Q: The target is the exodeoxyribonuclease 7 small subunit from Candidatus Acetothermia bacterium: MKIDEGLKQLEEITKRLEDENIPLEEAIELFEKGITIAAAIKESLDQAKLKVKQVLEKADGTFELSDFDLSQ

The starting antibody Fv, numbered sequentially along each chain, is: VH: EVKLVESGGGLVKPGGSLKLSCAASGFDIKFFDMSWVRQTADKRLEWVASIYFSEEKDYSGSVKGRFTISRDIARNILYLQMSSLRSEDTAMYYCARERVLRGLFYYWGQGTLVTVSA VL: DVVVTQTPLSLPVSLGDQASISCRSSQSLLDSNGINLLEWYLQKPGQSPKLLIYKGSNRASGVPDRFSGSGSGTDFTLKISRVEAEDLGVYYCFQHHQLPFTFGGGTKLEIK

The two are predicted to dock like this:
């Protein structure tokens, strides 16, 4: 799930849940949807953090090798 | 209470057009995925189209380019605009709403019959 | 397309019997969270389809506990422990793991 789209959907759900006239059944279902979206956002963030760490580890290794090569 | 009521079915000639409506009550359609599902005379069910909370739309290959799913949020109505109708499109058309998961058709209407015949 | 194949196509039973319906998918229906995107619907004569079982094994609201869903991935089973007259109709499995969303061909449960 795209994180920015998920955050937008979560914001819209939250605004709907603040409506004093929302039917209870709808509110329960939207709360369930919101929890699901939040979990998907968290998973996407965790995967993005893992990818950034992997890139930095490769760049750190490449940087050390590149510094050595550049001095040649 | 969630309620879905389809209307607009009828008899139409091949090549013709028809617009189906699904009046929704008990929830705001803006926040839920909604779909059209059809049932042919042999009782087979076929997913037709969906419109999502994200406003993206998907269509089955059999209707893509001929049918348009849309909605009027202010009136809480889902639509299916059908064009270039074929005899294969003869079916009972159901409106359905998801719960939490995309494609999980939790609520169904009573259906509206479309007959495409010369 | 993902094909879901139901067996049997017709299931004659006596009231009180156990009934079992199989749904087999051409591809795994597990999503990335381990959730089976497979539903069972019942359509009683003259009615629209109604959700019976969702996510492979969860009963929808108001569904009696004599109905149970099991299986995972590609193989799913719906069981009715003691068939009652109100259970008669056509049962469909449905996958929404991939577009296009697809239904099984249906299983007609009827009194022998």
């Amino acid at each position: 799930m795209k994180i920015d789209e998920g955050l937008k959907q979560l914001e819209e759900i939250t605004k709907r849940l603040e409506d004093e006239n929302i039917p209870l059944e709808e509110a329960i279902e939207l709360f369930e949807k919101g929890i699901t979206i939040a979990a998907a956002i968290k998973e996407s963030l965790d995967q993005a953090k893992l990818k950034v760490k992997q890139v930095l580890e490769k760049a750190d290794g490449t940087f050390e090798l590149s510094d050595f090569d550049l001095s040649q | 209470e969630v309620k879905l009521v389809e209307s607009g079915g009828g008899l139409v000639k091949p090549g013709g057009s028809l617009k189906l409506s699904c009046a929704a009550s008990g929830f705001d359609i803006k926040f839920f995925d909604m779909s059209w599902v059809r049932q042919t005379a042999d009782k087979r069910l076929e997913w037709v189209a969906s419109i999502y909370f994200s406003e993206e739309k998907d269509y089955s290959g059999s209707v893509k380019g001929r049918f348009t799913i849309s909605r009027d949020i202010a009136r809480n109505i889902l639509y299916l605009q059908m064009s270039s109708l074929r005899s294969e499109d003869t079916a009972m058309y159901y409106c359905a709403r998801e719960r939490v998961l995309r494609g999980l058709f939790y609520y169904w209407g009573q259906g509206t019959l479309v007959t495409v015949s010369a | 397309d993902v094909v879901v194949t139901q067996t049997p196509l017709s299931l004659p039973v006596s009231l009180g019997d156990q009934a079992s319906i199989s749904c087999r998918s051409s591809q795994s229906l597990l999503d990335s969270n381990g959730i089976n995107l497979l539903e069972w619907y019942l359509q009683k004569p003259g009615q629209s389809p109604k959700l019976l079982i969702y996510k492979g094994s969860n009963r929808a609201s108001g569904v009696p506990d004599r109905f149970s869903g099991s299986g995972s991935g590609t193989d799913f089973t719906l069981k009715i422990s003691r068939v009652e007259a109100e259970d008669l109709g056509v049962y469909y499995c449905f996958q929404h793991h991939q577009l296009p969303f697809t239904f099984g061909g249906g299983t007609k449960l009827e009194i022998k």

A: All structures and binding outcomes here are computed rather than measured.

Q: Rate heavy-chain Phe32→Leu, Phe53→Thr and Arg99→Pro as positive, negative or null for predicted affinity.

A: Strongly negative, most likely. At the start, Phe32 rests on target Glu26, Glu29 and Leu30, Phe53 covers target Gln9, Glu12, Ile13 and Lys33, and Arg99 forms salt bridges with target Glu29 and Glu32. Without both rings and that charge, no reliable complex emerges. The starting design remains the current lead.

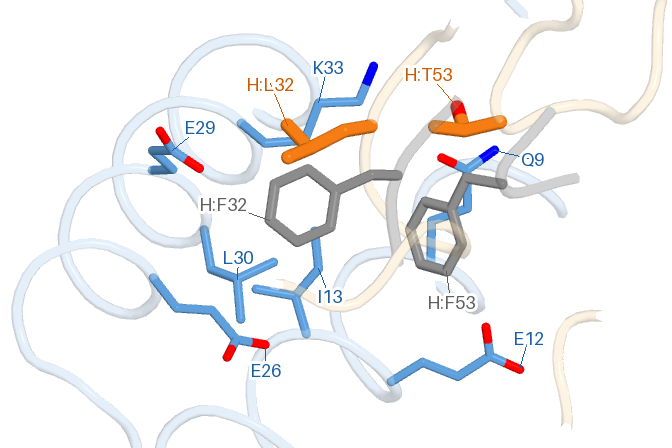
Heavy-chain Phe32→Leu and Phe53→Thr near target Ile13, Leu30 and Lys33, with old side chains gray, new ones orange and target residues blue. Here and below, any dashes link polar atoms that lie close in one sampled model; the text goes by what most predictions agree on, which may be fewer bonds.

Q: Can you tell me whether heavy-chain Phe27→Asn, Phe31→Trp and Ser54→Tyr improve or worsen binding?

A: They are predicted to worsen it greatly and are dropped. Phe27 lies against target Glu26, Phe31 meets target Glu12, Arg16 and Leu30, and Ser54 only grazes the target. The larger rings might crowd the interface, but the variant's placement is too uncertain to tell.

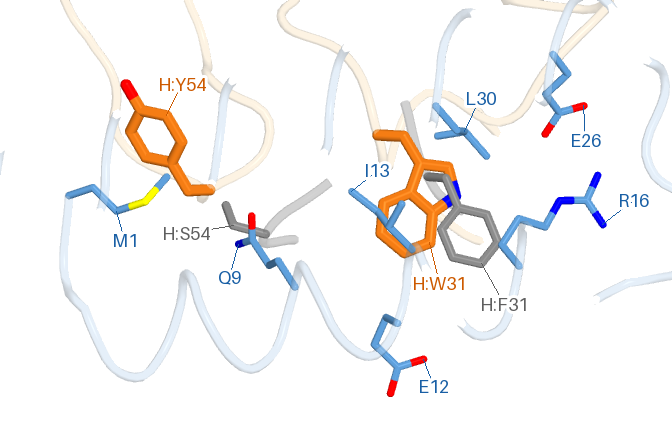
Heavy-chain Phe31→Trp and Ser54→Tyr near target Gln9, Glu12, Arg16 and Leu30.

Q: How does the variant with heavy-chain Val100→Phe and Tyr107→Arg fare against the current lead?

A: Far worse in the predictions, so it is discarded. In CDR-H3, Val100 sits against target Glu32 and Thr36, whereas phenylalanine only brushes Glu32, perhaps being too bulky. Arg107 replaces none of tyrosine's hydrogen bonds to target Glu25 and Glu29. Heavy-chain Glu98 also loses its salt bridge to target Lys33.

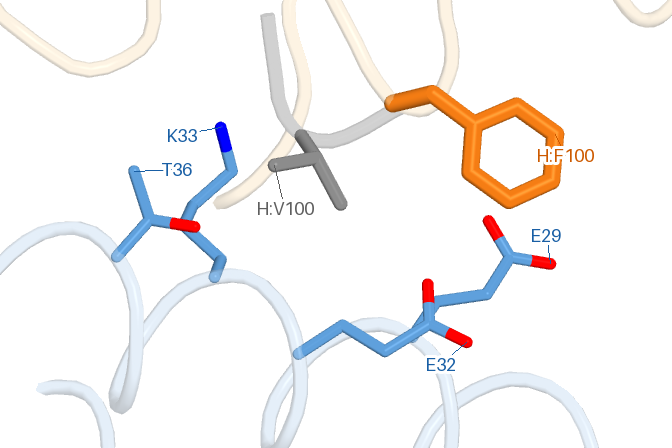
Heavy-chain Val100→Phe near target Glu32 and Thr36.

Q: Do heavy-chain Asp28→Gln and Val100→Thr impair binding?

A: No, predicted binding improves, and this becomes the current lead. Gln28, in CDR-H1, keeps the backbone hydrogen bond to target Glu26 and also reaches target Arg16. Threonine is about valine's size, but its hydroxyl adds a hydrogen bond to target Lys33. Heavy-chain Arg99 loses its salt bridges, while heavy-chain Lys30 and Arg102 gain bridges to target Glu12 and Glu32, respectively. Either substitution could account for the gain.

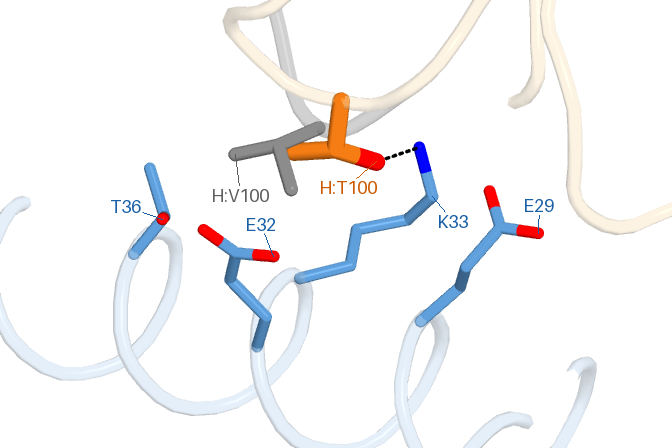
Heavy-chain Val100→Thr near target Glu32, Lys33 and Thr36.

Q: How would you rate heavy-chain Arg97→Lys and Tyr107→Lys with light-chain Asn33→Lys for affinity?

A: Positive, according to the predictions, and all three join the current lead. Lys97 preserves the salt bridge to target Glu29, while position 107 gives up its hydrogen bond to target Glu25. In CDR-L1, where asparagine had no lasting contact, light-chain Lys33 pairs with target Glu43. Heavy-chain Arg99 regains its bridge to target Glu32. Added positive charge plausibly suits this acidic surface.

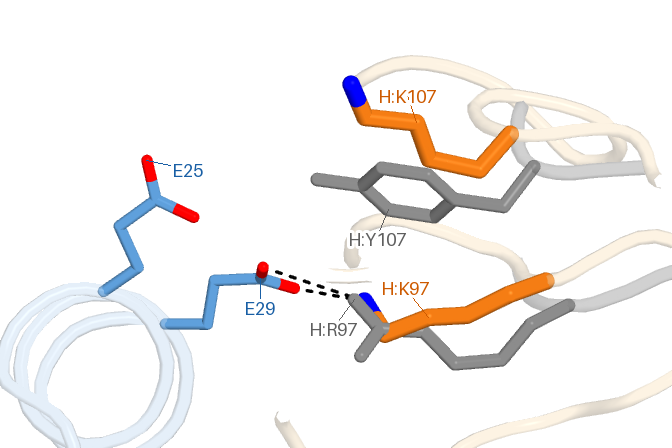
Heavy-chain Arg97→Lys and Tyr107→Lys near target Glu25 and Glu29.

Q: Do heavy-chain Gln28→Asp, Lys97→Arg and Thr100→Val improve or worsen binding?

A: They worsen predicted binding sharply, so the current lead stays. Arg97 still pairs with target Glu29, but Asp28 has little hold on target Arg16 or Glu26, and valine cannot hydrogen-bond to target Lys33. That lysine also trades heavy-chain Glu98 for heavy-chain Asp33 as its partner. These reversions suggest that the polar contacts of Gln28, Thr100 or both matter.

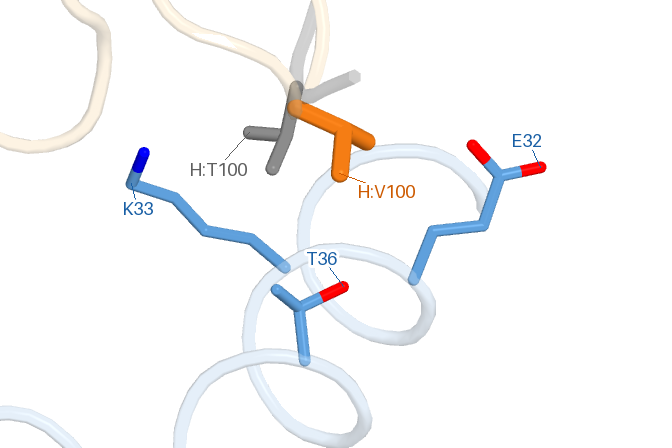
Heavy-chain Thr100→Val near target Glu32, Lys33 and Thr36.

Q: Could you describe how heavy-chain Phe27→Asn, Gln28→Ser and Phe53→Leu fare?

A: They fare much worse computationally and are not kept. Asn27 stays against target Glu26 and adds a hydrogen bond to target Glu29, but Ser28 loses target Arg16 and the backbone bond to Glu26. In CDR-H2, Phe53 spans target Gln9, Ile13, Lys33 and Ile37, while leucine retains only Gln9, probably leaving a hydrophobic patch uncovered.

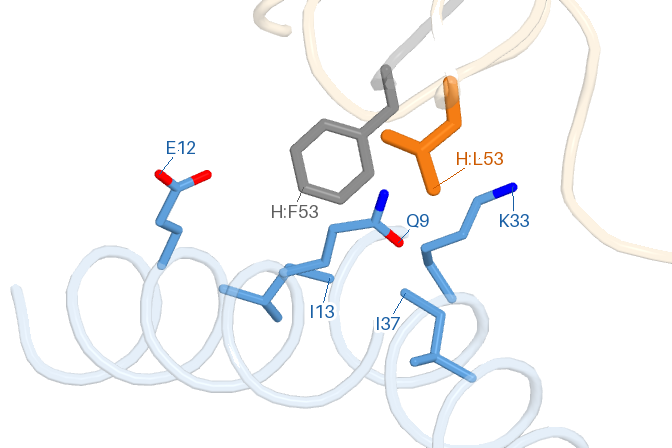
Heavy-chain Phe53→Leu near target Gln9, Ile13, Lys33 and Ile37.

Q: Do heavy-chain Phe31→Tyr and Phe32→Val impair binding?

A: Yes, predicted binding is impaired, and the current lead stands. Tyr31 keeps phenylalanine's contacts with target Glu12, Ile13, Arg16 and Leu30. Val32 loses target Glu26, Glu29 and Leu30 and scarcely reaches target Lys33. The shortened side chain at 32 is the likelier cause, though it is not tested alone.

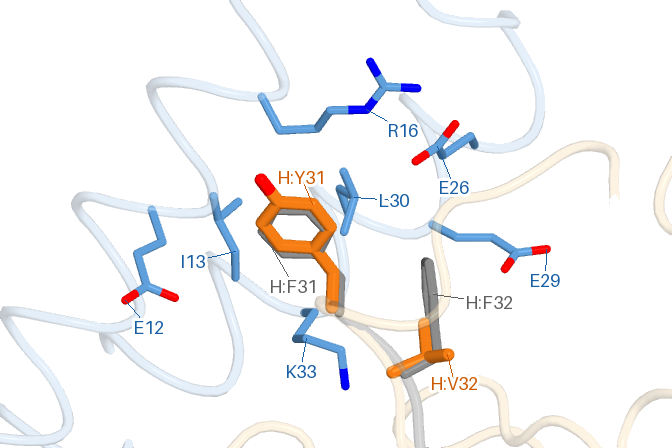
Heavy-chain Phe31→Tyr and Phe32→Val near target Arg16, Glu26, Leu30 and Lys33.

Q: Rate heavy-chain Gly26→Val and Phe27→Arg for predicted affinity.

A: Negative, most likely, so neither is retained. Position 26 stays peripheral, and Arg27 only skims target Glu26, where phenylalanine rested, despite their opposite charges. Heavy-chain Gln28 and Phe32 lose their hold on that glutamate too, and heavy-chain Thr100 loses its hydrogen bond. The original pair may help shape CDR-H1.

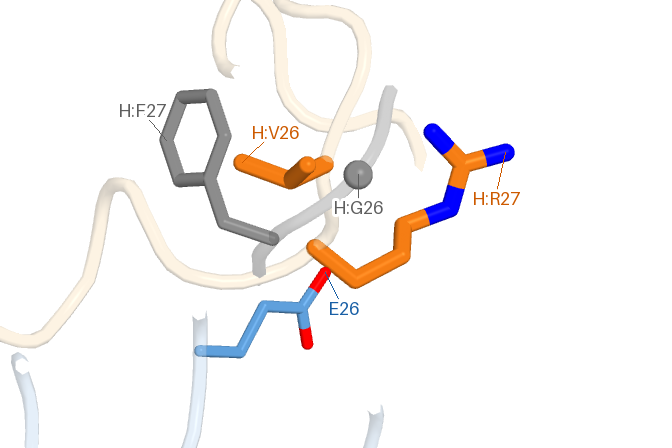
Heavy-chain Gly26→Val and Phe27→Arg near target Glu26.

Q: Can you tell me whether heavy-chain Lys30→Tyr, Leu101→His and Arg102→Tyr improve or worsen binding?

A: They improve it in the predictions, giving a new current lead. Lys30 had only marginal contact with target Glu12, whereas tyrosine lies against it and forms a hydrogen bond. His101 hydrogen-bonds to target Thr36, which leucine hardly reached. These gains apparently outweigh losing Arg102's salt bridge to target Glu32 and heavy-chain Thr100's hydrogen bond to target Lys33.

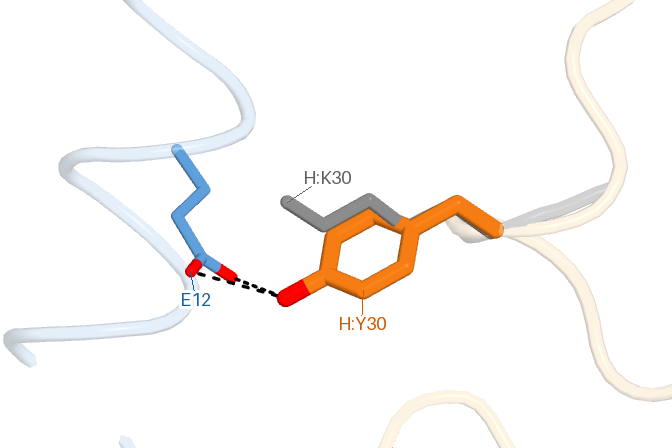
Heavy-chain Lys30→Tyr near target Glu12.

Q: How do heavy-chain Tyr30→Lys and Lys97→Arg with light-chain Leu99→Ala compare with the current lead?

A: They are predicted to fare worse and are set aside. Lys30 forms a salt bridge with target Glu12 in place of tyrosine's ring contact and hydrogen bond. Arg97 keeps the bridge to target Glu29, and light-chain position 99 makes no stable contact either way. The ring may be worth more than the charge, but the contacts do not settle it.

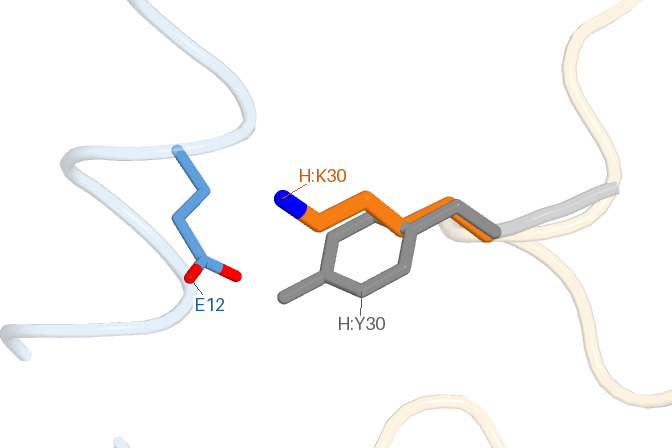
Heavy-chain Tyr30→Lys near target Glu12.

Q: Do heavy-chain Tyr30→Lys and Phe53→Leu impair binding?

A: Yes, modelled binding weakens, and both are dropped. This time Lys30 hardly engages target Glu12, and Leu53 again keeps target Gln9 while losing Ile13 and Lys33. Heavy-chain Phe27 and Gln28 also lose their contacts, although heavy-chain Arg99 gains a bridge to target Glu29.

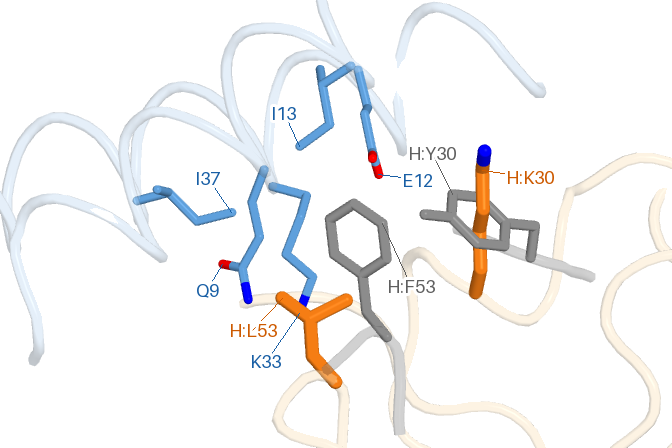
Heavy-chain Tyr30→Lys and Phe53→Leu near target Gln9, Glu12, Ile13 and Lys33.

Q: Are heavy-chain Phe53→His, Ser54→Lys and Arg99→Tyr positive, negative or null for affinity?

A: Strongly negative by prediction, leaving the current lead unchanged. Lys54 gains a salt bridge to target Glu5, and Tyr99 swaps arginine's bridge to target Glu32 for a hydrogen bond. His53, like leucine, holds only target Gln9. A smaller, polar ring seems a poor replacement beside target Ile13, and the charge lost at 99 may also count.

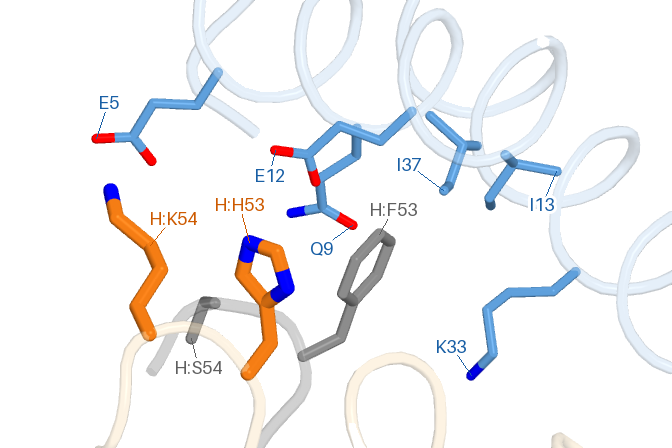
Heavy-chain Phe53→His and Ser54→Lys near target Glu5, Gln9, Ile13 and Lys33.

Q: Do heavy-chain Phe31→Glu and Ser54→Arg improve or worsen binding?

A: They worsen predicted binding severely and are rejected. Ser54 contributes little contact, but Phe31 covers target Ile13 and Leu30 beside Glu12 and Arg16. A carboxylate would presumably be unwelcome between hydrophobic residues and another acid, though no dependable arrangement emerges to confirm this.

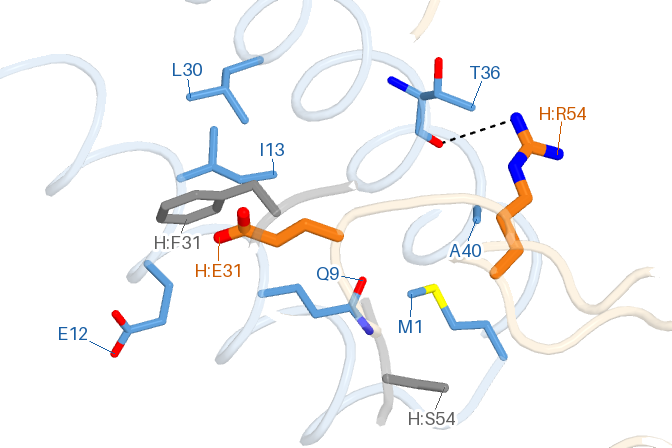
Heavy-chain Phe31→Glu and Ser54→Arg near target Gln9, Glu12, Ile13 and Leu30.

Q: Briefly, how do heavy-chain Phe27→Tyr and Phe53→Leu fare?

A: Worse, as computed, so the current lead holds. Leu53 once more meets only target Gln9. Tyr27 adds just a hydroxyl, yet loosens its contact with target Glu26, and heavy-chain Gln28 and Phe32 lose that partner as well. Similar losses accompany Leu53 in earlier steps, so tyrosine need not be responsible.

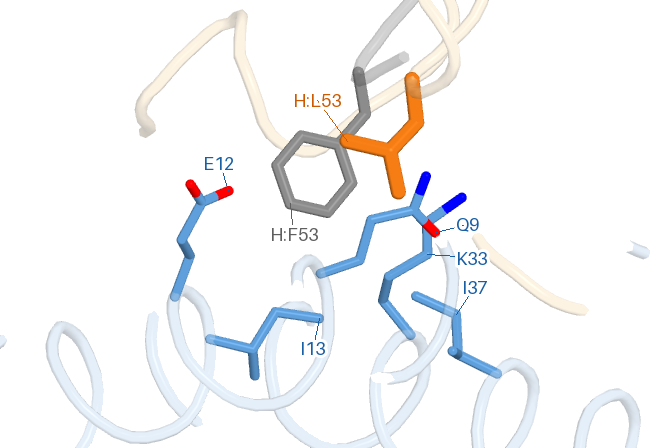
Heavy-chain Phe53→Leu near target Gln9, Ile13 and Lys33.

Q: Do heavy-chain Phe32→Ile and Lys97→Arg with light-chain Lys33→Val impair binding?

A: Yes, predicted binding is badly impaired, and none is kept. Like valine, Ile32 loses target Glu26, Glu29 and Leu30, suggesting that a branched side chain cannot replace the ring. Arg97 keeps its bridge to target Glu29, but light-chain Val33 forfeits the one to target Glu43. Heavy-chain Phe27 and Gln28 also disengage from target Glu26.

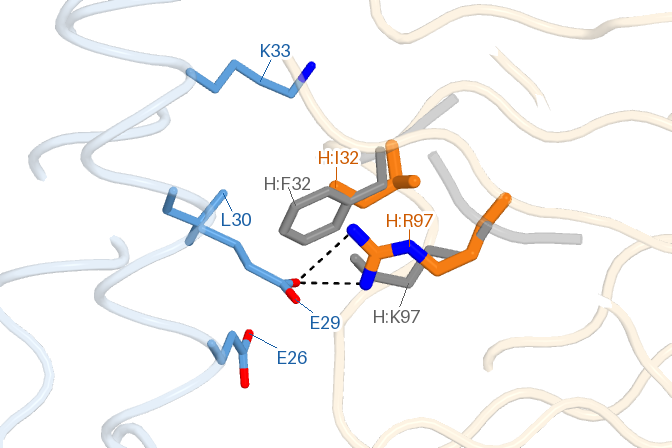
Heavy-chain Phe32→Ile and Lys97→Arg near target Glu26, Glu29, Leu30 and Lys33.

Q: Which design is best overall?

A: The one from the tenth step, predicted to bind far better than the start, with a confidently modelled interface. It carries heavy-chain Asp28→Gln, Lys30→Tyr, Arg97→Lys, Val100→Thr, Leu101→His, Arg102→Tyr and Tyr107→Lys, plus light-chain Asn33→Lys.

Its sequence is: VH: EVKLVESGGGLVKPGGSLKLSCAASGFQIYFFDMSWVRQTADKRLEWVASIYFSEEKDYSGSVKGRFTISRDIARNILYLQMSSLRSEDTAMYYCAKERTHYGLFYKWGQGTLVTVSA VL: DVVVTQTPLSLPVSLGDQASISCRSSQSLLDSKGINLLEWYLQKPGQSPKLLIYKGSNRASGVPDRFSGSGSGTDFTLKISRVEAEDLGVYYCFQHHQLPFTFGGGTKLEIK

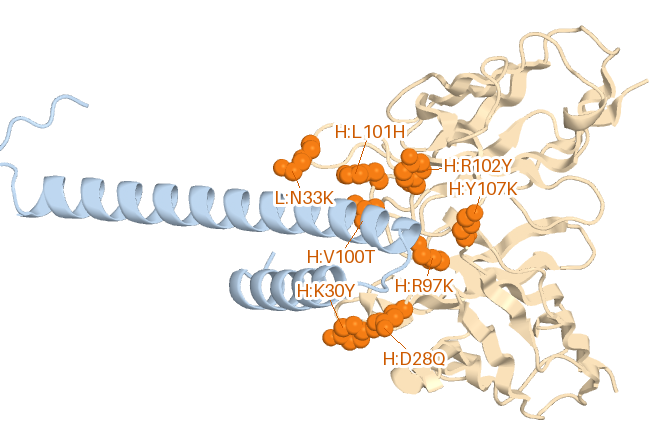
The final complex, with the target pale blue, the binder pale orange and side chains that differ from the start as orange spheres.

Q: What does this target want from a binder?

A: The predictions favor phenylalanines at heavy-chain 31, 32 and 53, covering target Ile13, Leu30 and their neighbors, with Phe27 against target Glu26. Around them, they favor polar heavy-chain partners: Gln28 for target Arg16 and Glu26, Tyr30 for Glu12, and compact Thr100 with His101 near Thr36. Opposite charges complete the interface, with heavy-chain Lys97, Glu98 and Arg99 meeting target Glu29, Lys33 and Glu32, respectively, and light-chain Lys33 meeting target Glu43.

They disfavor smaller or polar replacements at heavy-chain 32 and 53, an acid at 31 and bulk at 100, and a new salt bridge does not appear to make up for a lost central ring. Because every step combines substitutions, each single-position preference remains an inference.